# Shaping a minibinder against ribosomal protein uL18

Our target is uL18, a protein of the large ribosomal subunit, from Protochlamydia amoebophila. The site spans the face of a beta sheet, its neighboring loops and a helix rich in lysine and arginine.

The target sequence: MINQANKTAKLRVKRAVRVRKHLRGTGLKPRLCVVKSNSHIQAQLIDDETGTTLGGTATFAKEYRNTEFCKKNKASARKLGEQIAEIAKSKNIKEVVFDRGPFKYHGILAELANAARAGGLQF

Our starting minibinder, 90 residues long: HDDDDDLSDEELEYYWRNFKDQIRGMIYNLNEGFQLKEIEKMLDEAYEKYRGKIPKLQKRVFEKFAKNYDKYKEEFKKDPEKVLLKLIDQ

Co-folded model of the target and the binder:
């Protein structure tokens, strides 16, 4: 028997499938895709028209791997958000389509997104 | 069959898109000289073969690869499909 937590998780996936089906990035307005695991976070700017990553950052990237920002926590999320905004600025990207996947918009995800907005990204 | 075998084509495509995004992002963010074109070609060709397995395994694949990138990076350069299959099967 599915408990309430499992039922809620399944509903989030069904909603995400419905929303994500039409969620596409371009070279001018790429998709900001954030993925987290138990230990790590990654973010990337995706052009869905060409199937390519225009820029990205992650807690396991060489730049952060041996620093205090190598873990899944709020400080690392802020640093990644700041960096993704700097990358976007360097590529003349002002707007993105935010793609949180099946994850709720709070905690780690919110910290990254808030830092990216503070760095000038619009979404 | 179980509940996972009842996924719609849309749900399978959703999980596959997530998996492709994860792999491309991991390769990009590792920036260790991997050949992204070969990986993208392999992913495009692999859809029908692996789409049924990915919904249960994609989070685990991301965590394992991200946590152990130094272990996998040289093998991945030589044979990316072998490494991905190993991660999928673990």
């Amino acid at each position: 028997m599915i408990n309430q937590a499992n039922k809620t998780a399944k509903l989030r996936v069904k909603r995400a499938v419905r929303v994500r089906k039409h969620l596409r990035g371009t070279g001018l307005k790429p998709r900001l895709c954030v993925v987290k695991s138990n230990s790590h976070i990654q973010a990337q700017l995706i052009d869905d028209e060409t199937g390519t990553t225009l820029g990205g950052t992650a807690t396991f990237a060489k730049e952060y791997r041996n620093t205090e920002f190598c873990k899944k926590n709020k400080a690392s999320a802020r640093k990644l958000g700041e960096q993704i905004a700097e990358i976007a600025k360097s590529k003349n990207i002002k707007e993105v389509v935010f793609d949180r996947g099946p994850f709720k918009y709070h905690g780690i995800l919110a910290e990254l997104a808030n830092a990216a907005r503070a760095g000038g990204l619009q979404f | 069959h179980d509940d996972d075998d009842d996924l719609s084509d849309e749900e399978l495509e959703y999980y596959w898109r997530n998996f492709k995004d994860q792999i491309r992002g991991m390769i990009y963010n590792l920036n260790e000289g991997f050949q992204l074109k070969e990986i993208e070609k392999m992913l495009d060709e692999a859809y029908e073969k692996y789409r049924g397995k990915i919904p249960k395994l994609q989070k685990r694949v991301f965590e394992k690869f991200a946590k152990n990138y130094d272990k996998y990076k040289e093998e991945f350069k030589k044979d990316p499909e072998k490494v991905l299959l190993k991660l999928i099967d673990q």

Every structure and effect here is predicted, and none comes from a binding measurement. Each variant is built on the best design so far, which we call the reference, and its substitutions carry forward only if it becomes the new reference. Substitutions are always in the binder.

## Lys67 to Phe

We begin in helix 4 with Lys67 to Phe, which scores level with the reference. Both side chains only graze target Ser39 and His40, so the ring seems to find little to work with. We keep lysine.

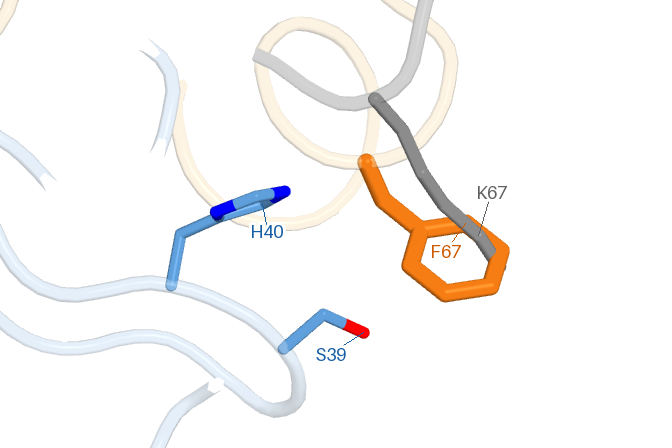
Lys67 to Phe beside target Ser39 and His40, with the old side chain gray, the new one orange and target residues blue. Throughout, dashed lines are the polar contacts of just the one model drawn; the discussion ignores those that don't recur across predictions.

## Gly25 to Ala

Gly25 to Ala, in helix 2, is predicted to destabilize the complex. Glycine lies lightly over target Gln42 and Gln44. Alanine presses against both, while binder Met26 and Asn29 lose their hydrogen bonds to target Gln42. Even a methyl group may hold the helix away from the sheet.

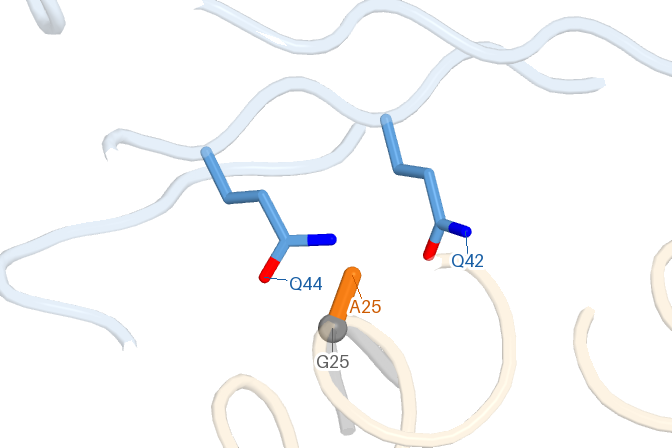
Gly25 to Ala, with target Gln42 and Gln44.

## Asp3 to Glu, Glu11 to Lys, Phe62 to Pro and Asp70 to Ala

Together, Asp3 to Glu, Glu11 to Lys, Phe62 to Pro and Asp70 to Ala score below the reference. The binder docks differently, and none of the new residues holds a steady contact. Gone are the packing of Phe62 against target Val35, Lys36, Ser37, Gln42 and Phe60, and the salt bridge from Asp70 to target Arg65. Proline may also distort helix 4, but we cannot separate these effects.

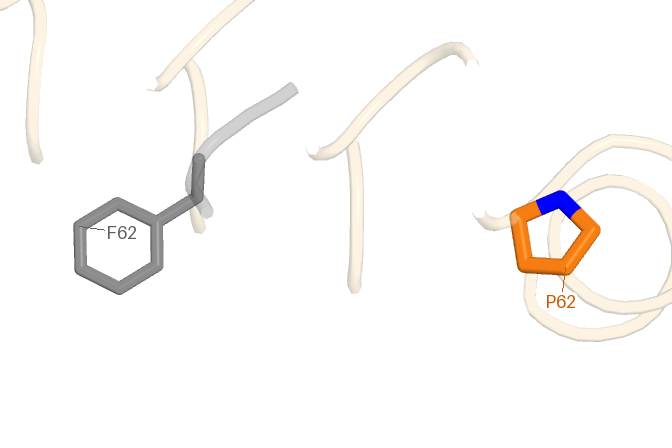
Phe62 to Pro, with the old binder laid onto the new pose.

## Phe62 to Met

Phe62 to Met is predicted to stabilize the complex, and becomes the reference. Methionine keeps the contacts with target Val35, Ser37, Gln42 and Phe60, trading Lys36 for His40. Binder Met26 and Phe65 also settle against target Phe60. A flexible hydrophobic chain may fit this spot better than a rigid ring.

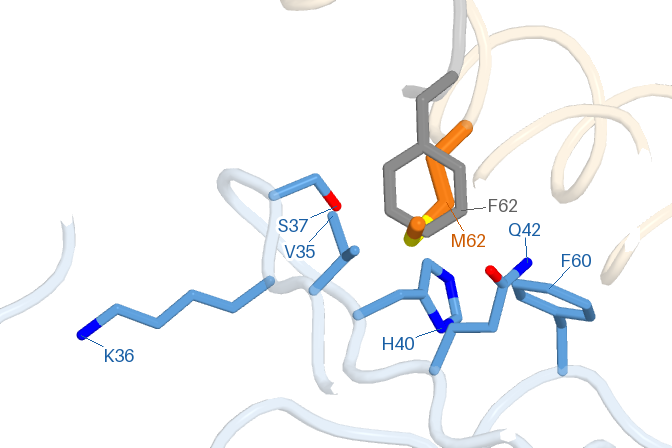
Phe62 to Met among target Val35, Lys36, Ser37, His40, Gln42 and Phe60.

## Glu63 to Asp

Next door, Glu63 to Asp makes binding more likely, by the model, and we carry it forward. Aspartate gives up target Asn38 but still hydrogen-bonds to Ser37, Ser39 and the Ser39 backbone. The shorter chain plausibly holds its carboxylate against this loop with less freedom to lose. Farther away, binder Tyr14 and Tyr15 pick up target Gly101 and Pro102, respectively.

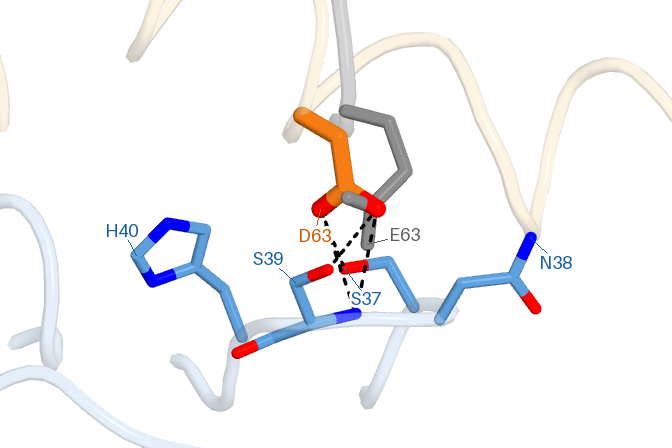
Glu63 to Asp at the target loop from Ser37 to His40.

## Tyr50 to Lys

Tyr50 to Lys, in helix 3, scores below the reference. Neither residue has a steady target contact, so direct interactions do not explain this. Binder Met26 and Asn29 lose hydrogen bonds to target Gln42, perhaps through a change in the binder's own packing.

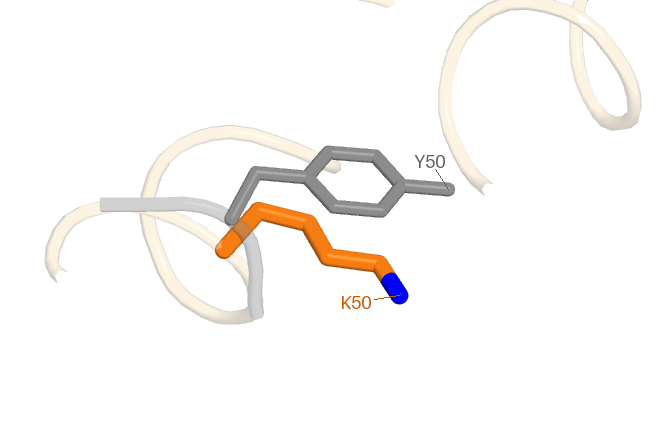
Tyr50 to Lys, with the old binder overlaid on the new pose.

## Met26 to Tyr

With Met26 to Tyr, the design is far less likely to bind, by the model. Tyrosine still rests against target Phe60, but the backbone hydrogen bond to target Gln42 goes, and binder Tyr14 and Tyr15 leave target Gly101 and Pro102. The bulkier ring may disturb how helix 2 sits.

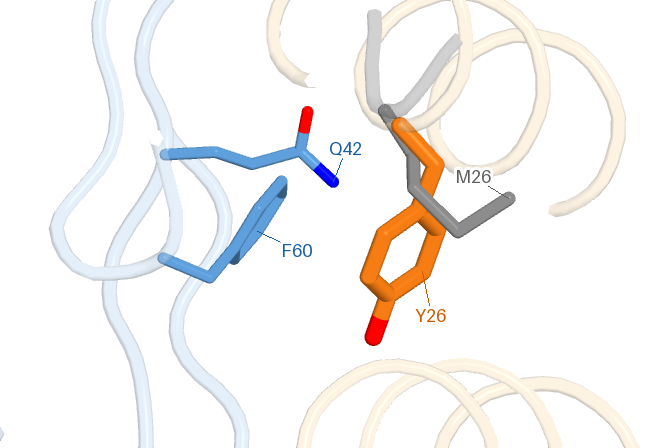
Met26 to Tyr near target Gln42 and Phe60.

## Asp5 to Glu, Met26 to Phe, Gln58 to Leu and Met62 to Leu

Combining Asp5 to Glu, Met26 to Phe, Gln58 to Leu and Met62 to Leu is predicted to destabilize the complex greatly. Position 5 stays off the interface. Position 26 again loses its bond to target Gln42, position 58 leaves target Phe103, and Leu62 misses target His40. A ring at 26 is a reasonable suspect, though this variant does not isolate it.

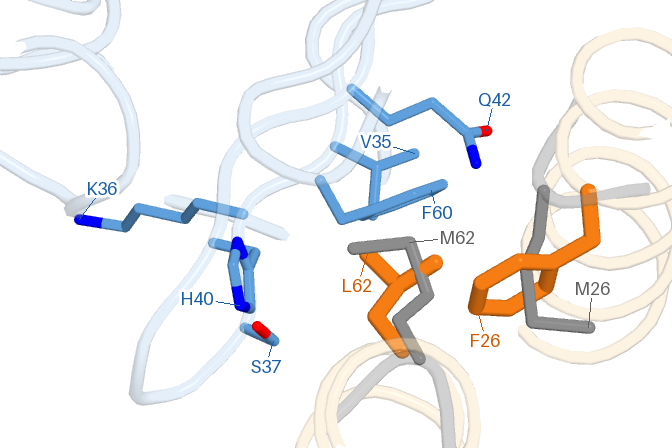
Met62 to Leu and Met26 to Phe, with target Val35, His40, Gln42 and Phe60.

## Arg17 to Tyr, Met26 to Ser, Gln58 to His and Ala66 to Tyr

The variant with Arg17 to Tyr, Met26 to Ser, Gln58 to His and Ala66 to Tyr scores far below the reference. New hydrogen bonds form, from Tyr17 to target Arg31 and from Ser26 and Tyr66 to target Gln42. But Arg17's bonds to the target backbone at Lys21 and Leu23 vanish, as does the packing of Met26 on target Phe60 and Gln58 on target Phe103. New polar contacts apparently do not make up for the losses.

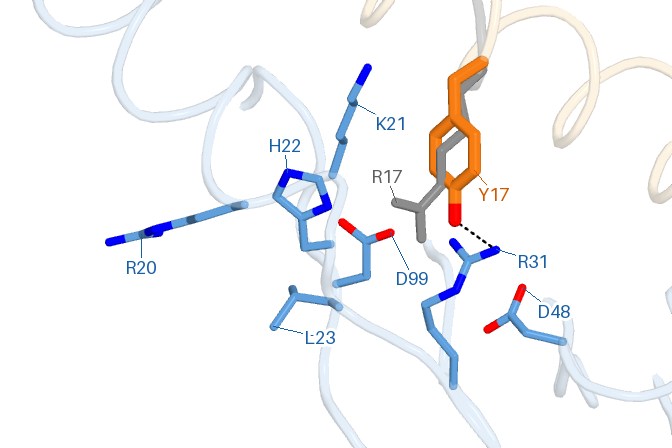
Arg17 to Tyr amid target Arg20, Lys21, Leu23, Arg31, Asp48 and Asp99.

## Tyr28 to Phe

Tyr28 to Phe leaves predicted stability about the same, and the reference stands. Either ring lies across target Thr53, Gly55 and Gly56, so the hydroxyl appears dispensable.

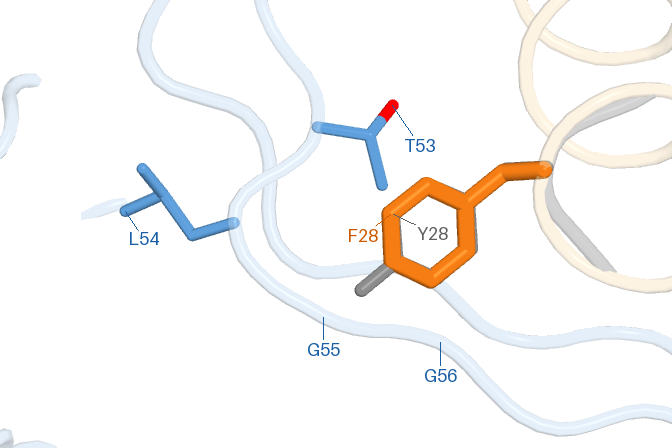
Tyr28 to Phe over the target strand from Thr53 to Gly56.

## Asp21 to Gly

By the model, Asp21 to Gly makes binding less likely. Aspartate, in helix 2, forms a salt bridge with target Arg31, leans on Ile46 and makes a backbone hydrogen bond to Gln44. Glycine keeps none of these, and the binder shifts, suggesting that aspartate helps to position the helix.

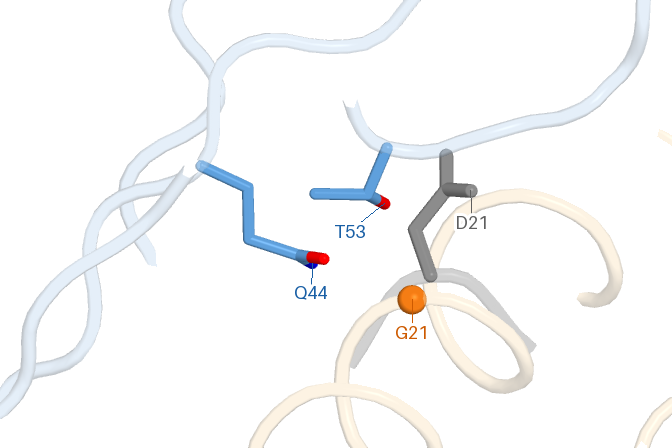
Asp21 to Gly near target Gln44 and Thr53, with the old binder laid onto the new pose.

## Tyr28 to Thr

Tyr28 to Thr scores below the reference. Threonine only brushes target Thr53 and no longer covers Gly55 and Gly56. Glycines leave a strand's backbone exposed, and a broad ring probably covers that flat surface better than a short, branched chain.

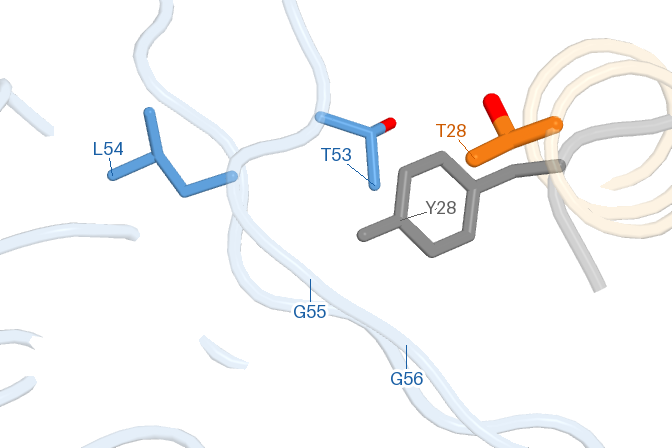
Tyr28 to Thr, with target Thr53, Leu54, Gly55 and Gly56.

## Asn18 to Gln

Lengthening Asn18 to Gln, in helix 2, is predicted to destabilize the complex. Asparagine nestles against target Pro102, whereas glutamine merely skims target Asp99 and Gly101. The amide is the same, so length is the likely issue.

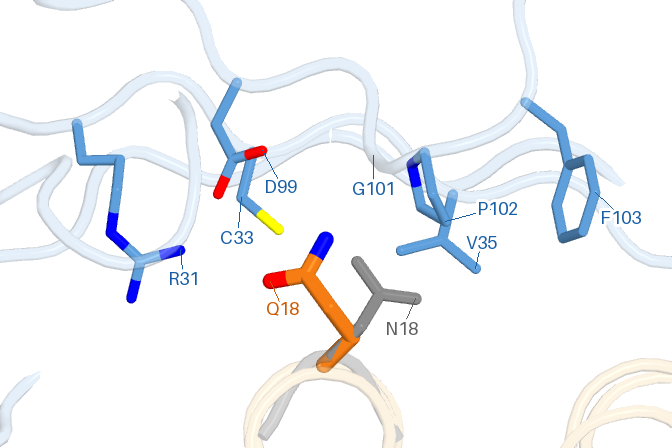
Asn18 to Gln near target Asp99, Gly101, Pro102 and Phe103.

## Asp63 to Thr

Asp63 to Thr scores far below the reference. The hydrogen bonds to target Ser37 and Ser39 disappear, along with a backbone bond between binder Lys59 and target Asn38. Both glutamate and aspartate engage this loop, so a short hydroxyl side chain seems a poor stand-in for a carboxylate.

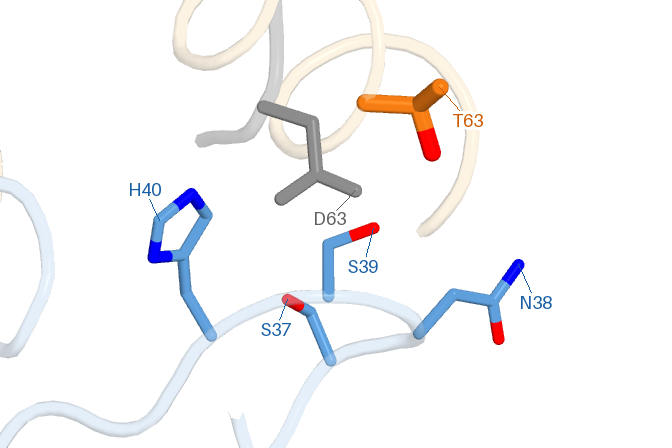
Asp63 to Thr beside target Ser37, Asn38, Ser39 and His40.

## Asp5 to Trp

Asp5 to Trp, in helix 1, is about as likely to bind as the reference, by the model, and is not kept. Neither residue steadily touches the target. Notice that binder Met26 and Asn29 lose their bonds to target Gln42 here too, so that loss alone cannot explain the earlier setbacks.

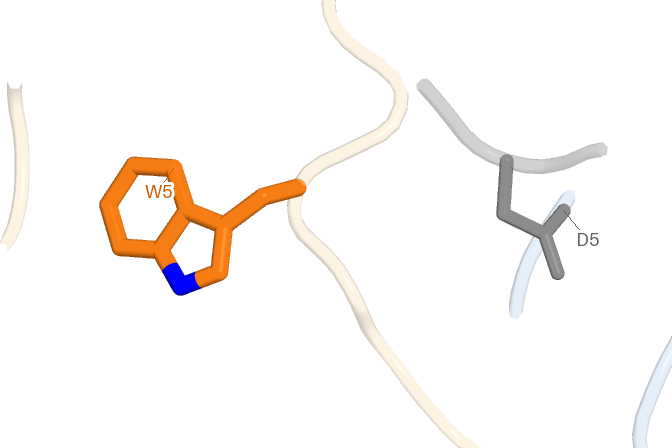
Asp5 to Trp, with the old binder superposed on the new pose.

## Leu12 to Lys, Tyr28 to Phe, Asn29 to Phe and Arg51 to Lys

Together, Leu12 to Lys, Tyr28 to Phe, Asn29 to Phe and Arg51 to Lys score above the reference, and all four carry forward. Positions 12 and 51 have no steady target contact, and Phe28 covers the same strand as tyrosine. Position 29 gives up hydrogen bonds to target Gln42 and the Thr57 backbone, and its new ring lies against Thr57, Ala58, Phe60 and Ala61. Burying this largely nonpolar patch is a plausible source of the gain, but no variant tests it alone.

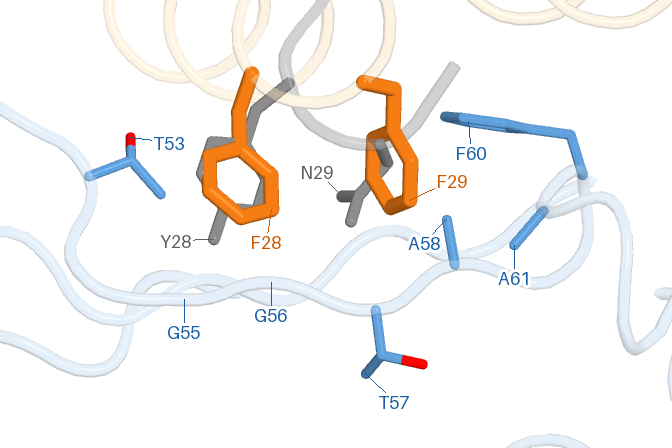
Asn29 to Phe and Tyr28 to Phe, with target Thr53, Gly55 through Ala58, Phe60 and Ala61.

## Gln22 to Tyr

Gln22 to Tyr is predicted to destabilize the complex. Tyrosine retains target Val35 and adds packing and a hydrogen bond at target Lys36. However, the backbone bonds from binder positions 22 and 25 to target Gln42 and Gln44 are lost. The larger residue may hinder the close approach of helix 2.

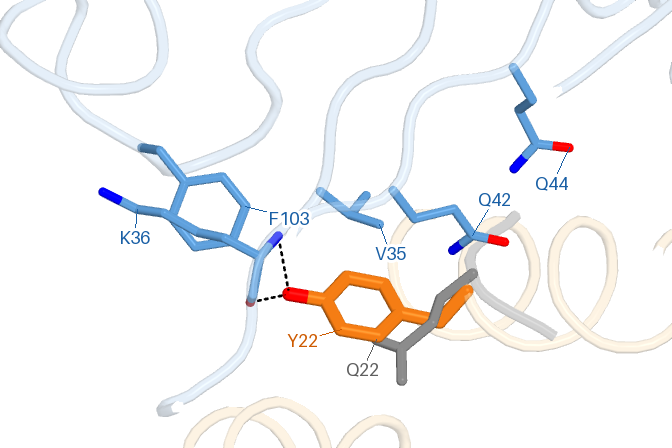
Gln22 to Tyr among target Val35, Lys36, Gln42, Gln44 and Phe103.

## Glu11 to Gln, Asp21 to Trp, Arg24 to Thr and Gly25 to Asn

With Glu11 to Gln, Asp21 to Trp, Arg24 to Thr and Gly25 to Asn, the model finds binding less likely. Trp21 spreads over target Ile46 and Gly51 through Thr53, but cannot form the salt bridge to Arg31. Gln11 loses target Val17, and Thr24 loses the bond to the target's Gly51 backbone. Asn25, like alanine earlier, presses on target Gln42 and Gln44. Any of these could contribute.

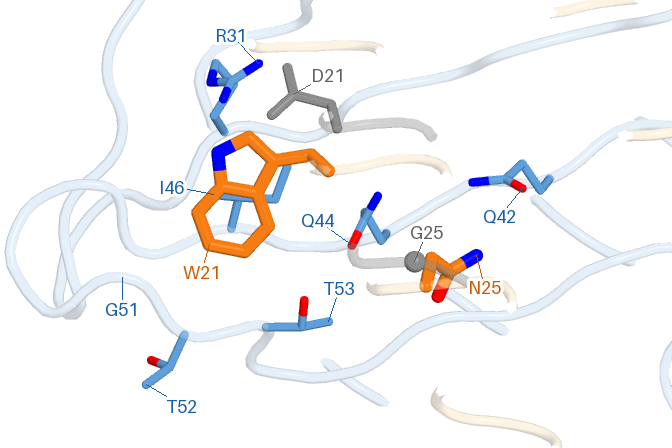
Asp21 to Trp and Gly25 to Asn, with target Arg31, Gln42, Gln44, Ile46 and Gly51 through Thr53.

## Phe28 to Tyr

Returning Phe28 to Tyr scores level with the reference, so phenylalanine stays. The ring still covers target Thr53, Gly55 and Gly56, again suggesting that the hydroxyl matters little.

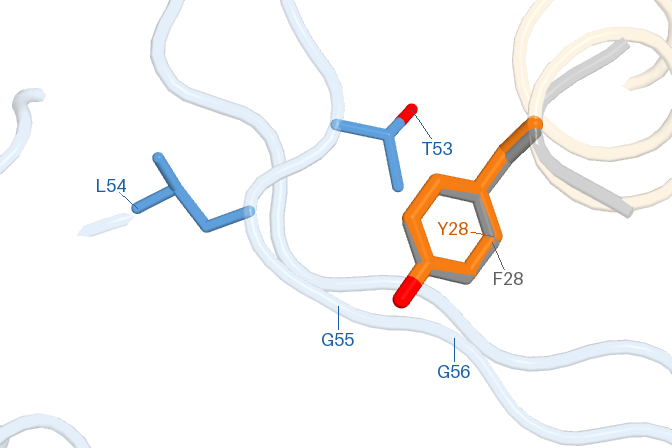
Phe28 to Tyr along target Thr53 to Gly56.

## What this target wants from a binder

The best design carries Phe62 to Met, Glu63 to Asp, Leu12 to Lys, Tyr28 to Phe, Asn29 to Phe and Arg51 to Lys. It scores far above the start, and its interface is predicted with confidence.

Its sequence: HDDDDDLSDEEKEYYWRNFKDQIRGMIFFLNEGFQLKEIEKMLDEAYEKYKGKIPKLQKRVMDKFAKNYDKYKEEFKKDPEKVLLKLIDQ

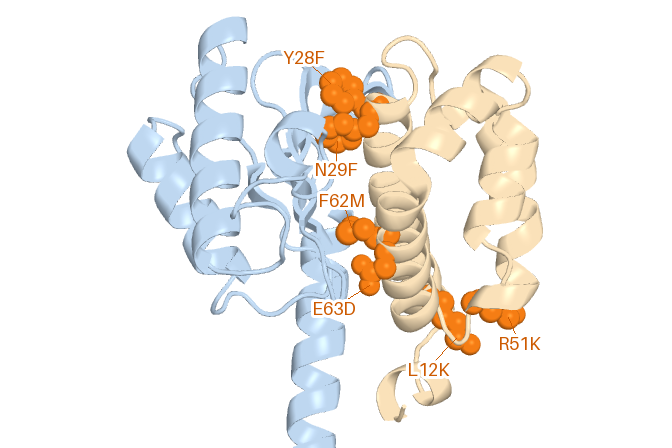
The final complex, with the target pale blue, the binder pale orange and side chains that differ from the start as orange spheres.

The predictions favor an interface carried by helices 2 and 4. On helix 2, they favor asparagine at 18 against target Pro102, aspartate at 21 paired with target Arg31, and glutamine at 22 and glycine at 25 close to the sheet. Methionine is preferred at 26, and either phenylalanine or tyrosine at 28 over the target's glycines. Phenylalanine at 29 looks useful near target Phe60, though its support comes only from a combined variant.

On helix 4, the predictions favor flexible, hydrophobic methionine at 62 and a short carboxylate at 63 for the target's Ser37 to Ser39 loop. They argue against added bulk at 22, 25 or 26, against removing the ring at 28 or the carboxylates at 21 and 63, and against assuming that a residue off the interface, such as binder Tyr50, is free to change.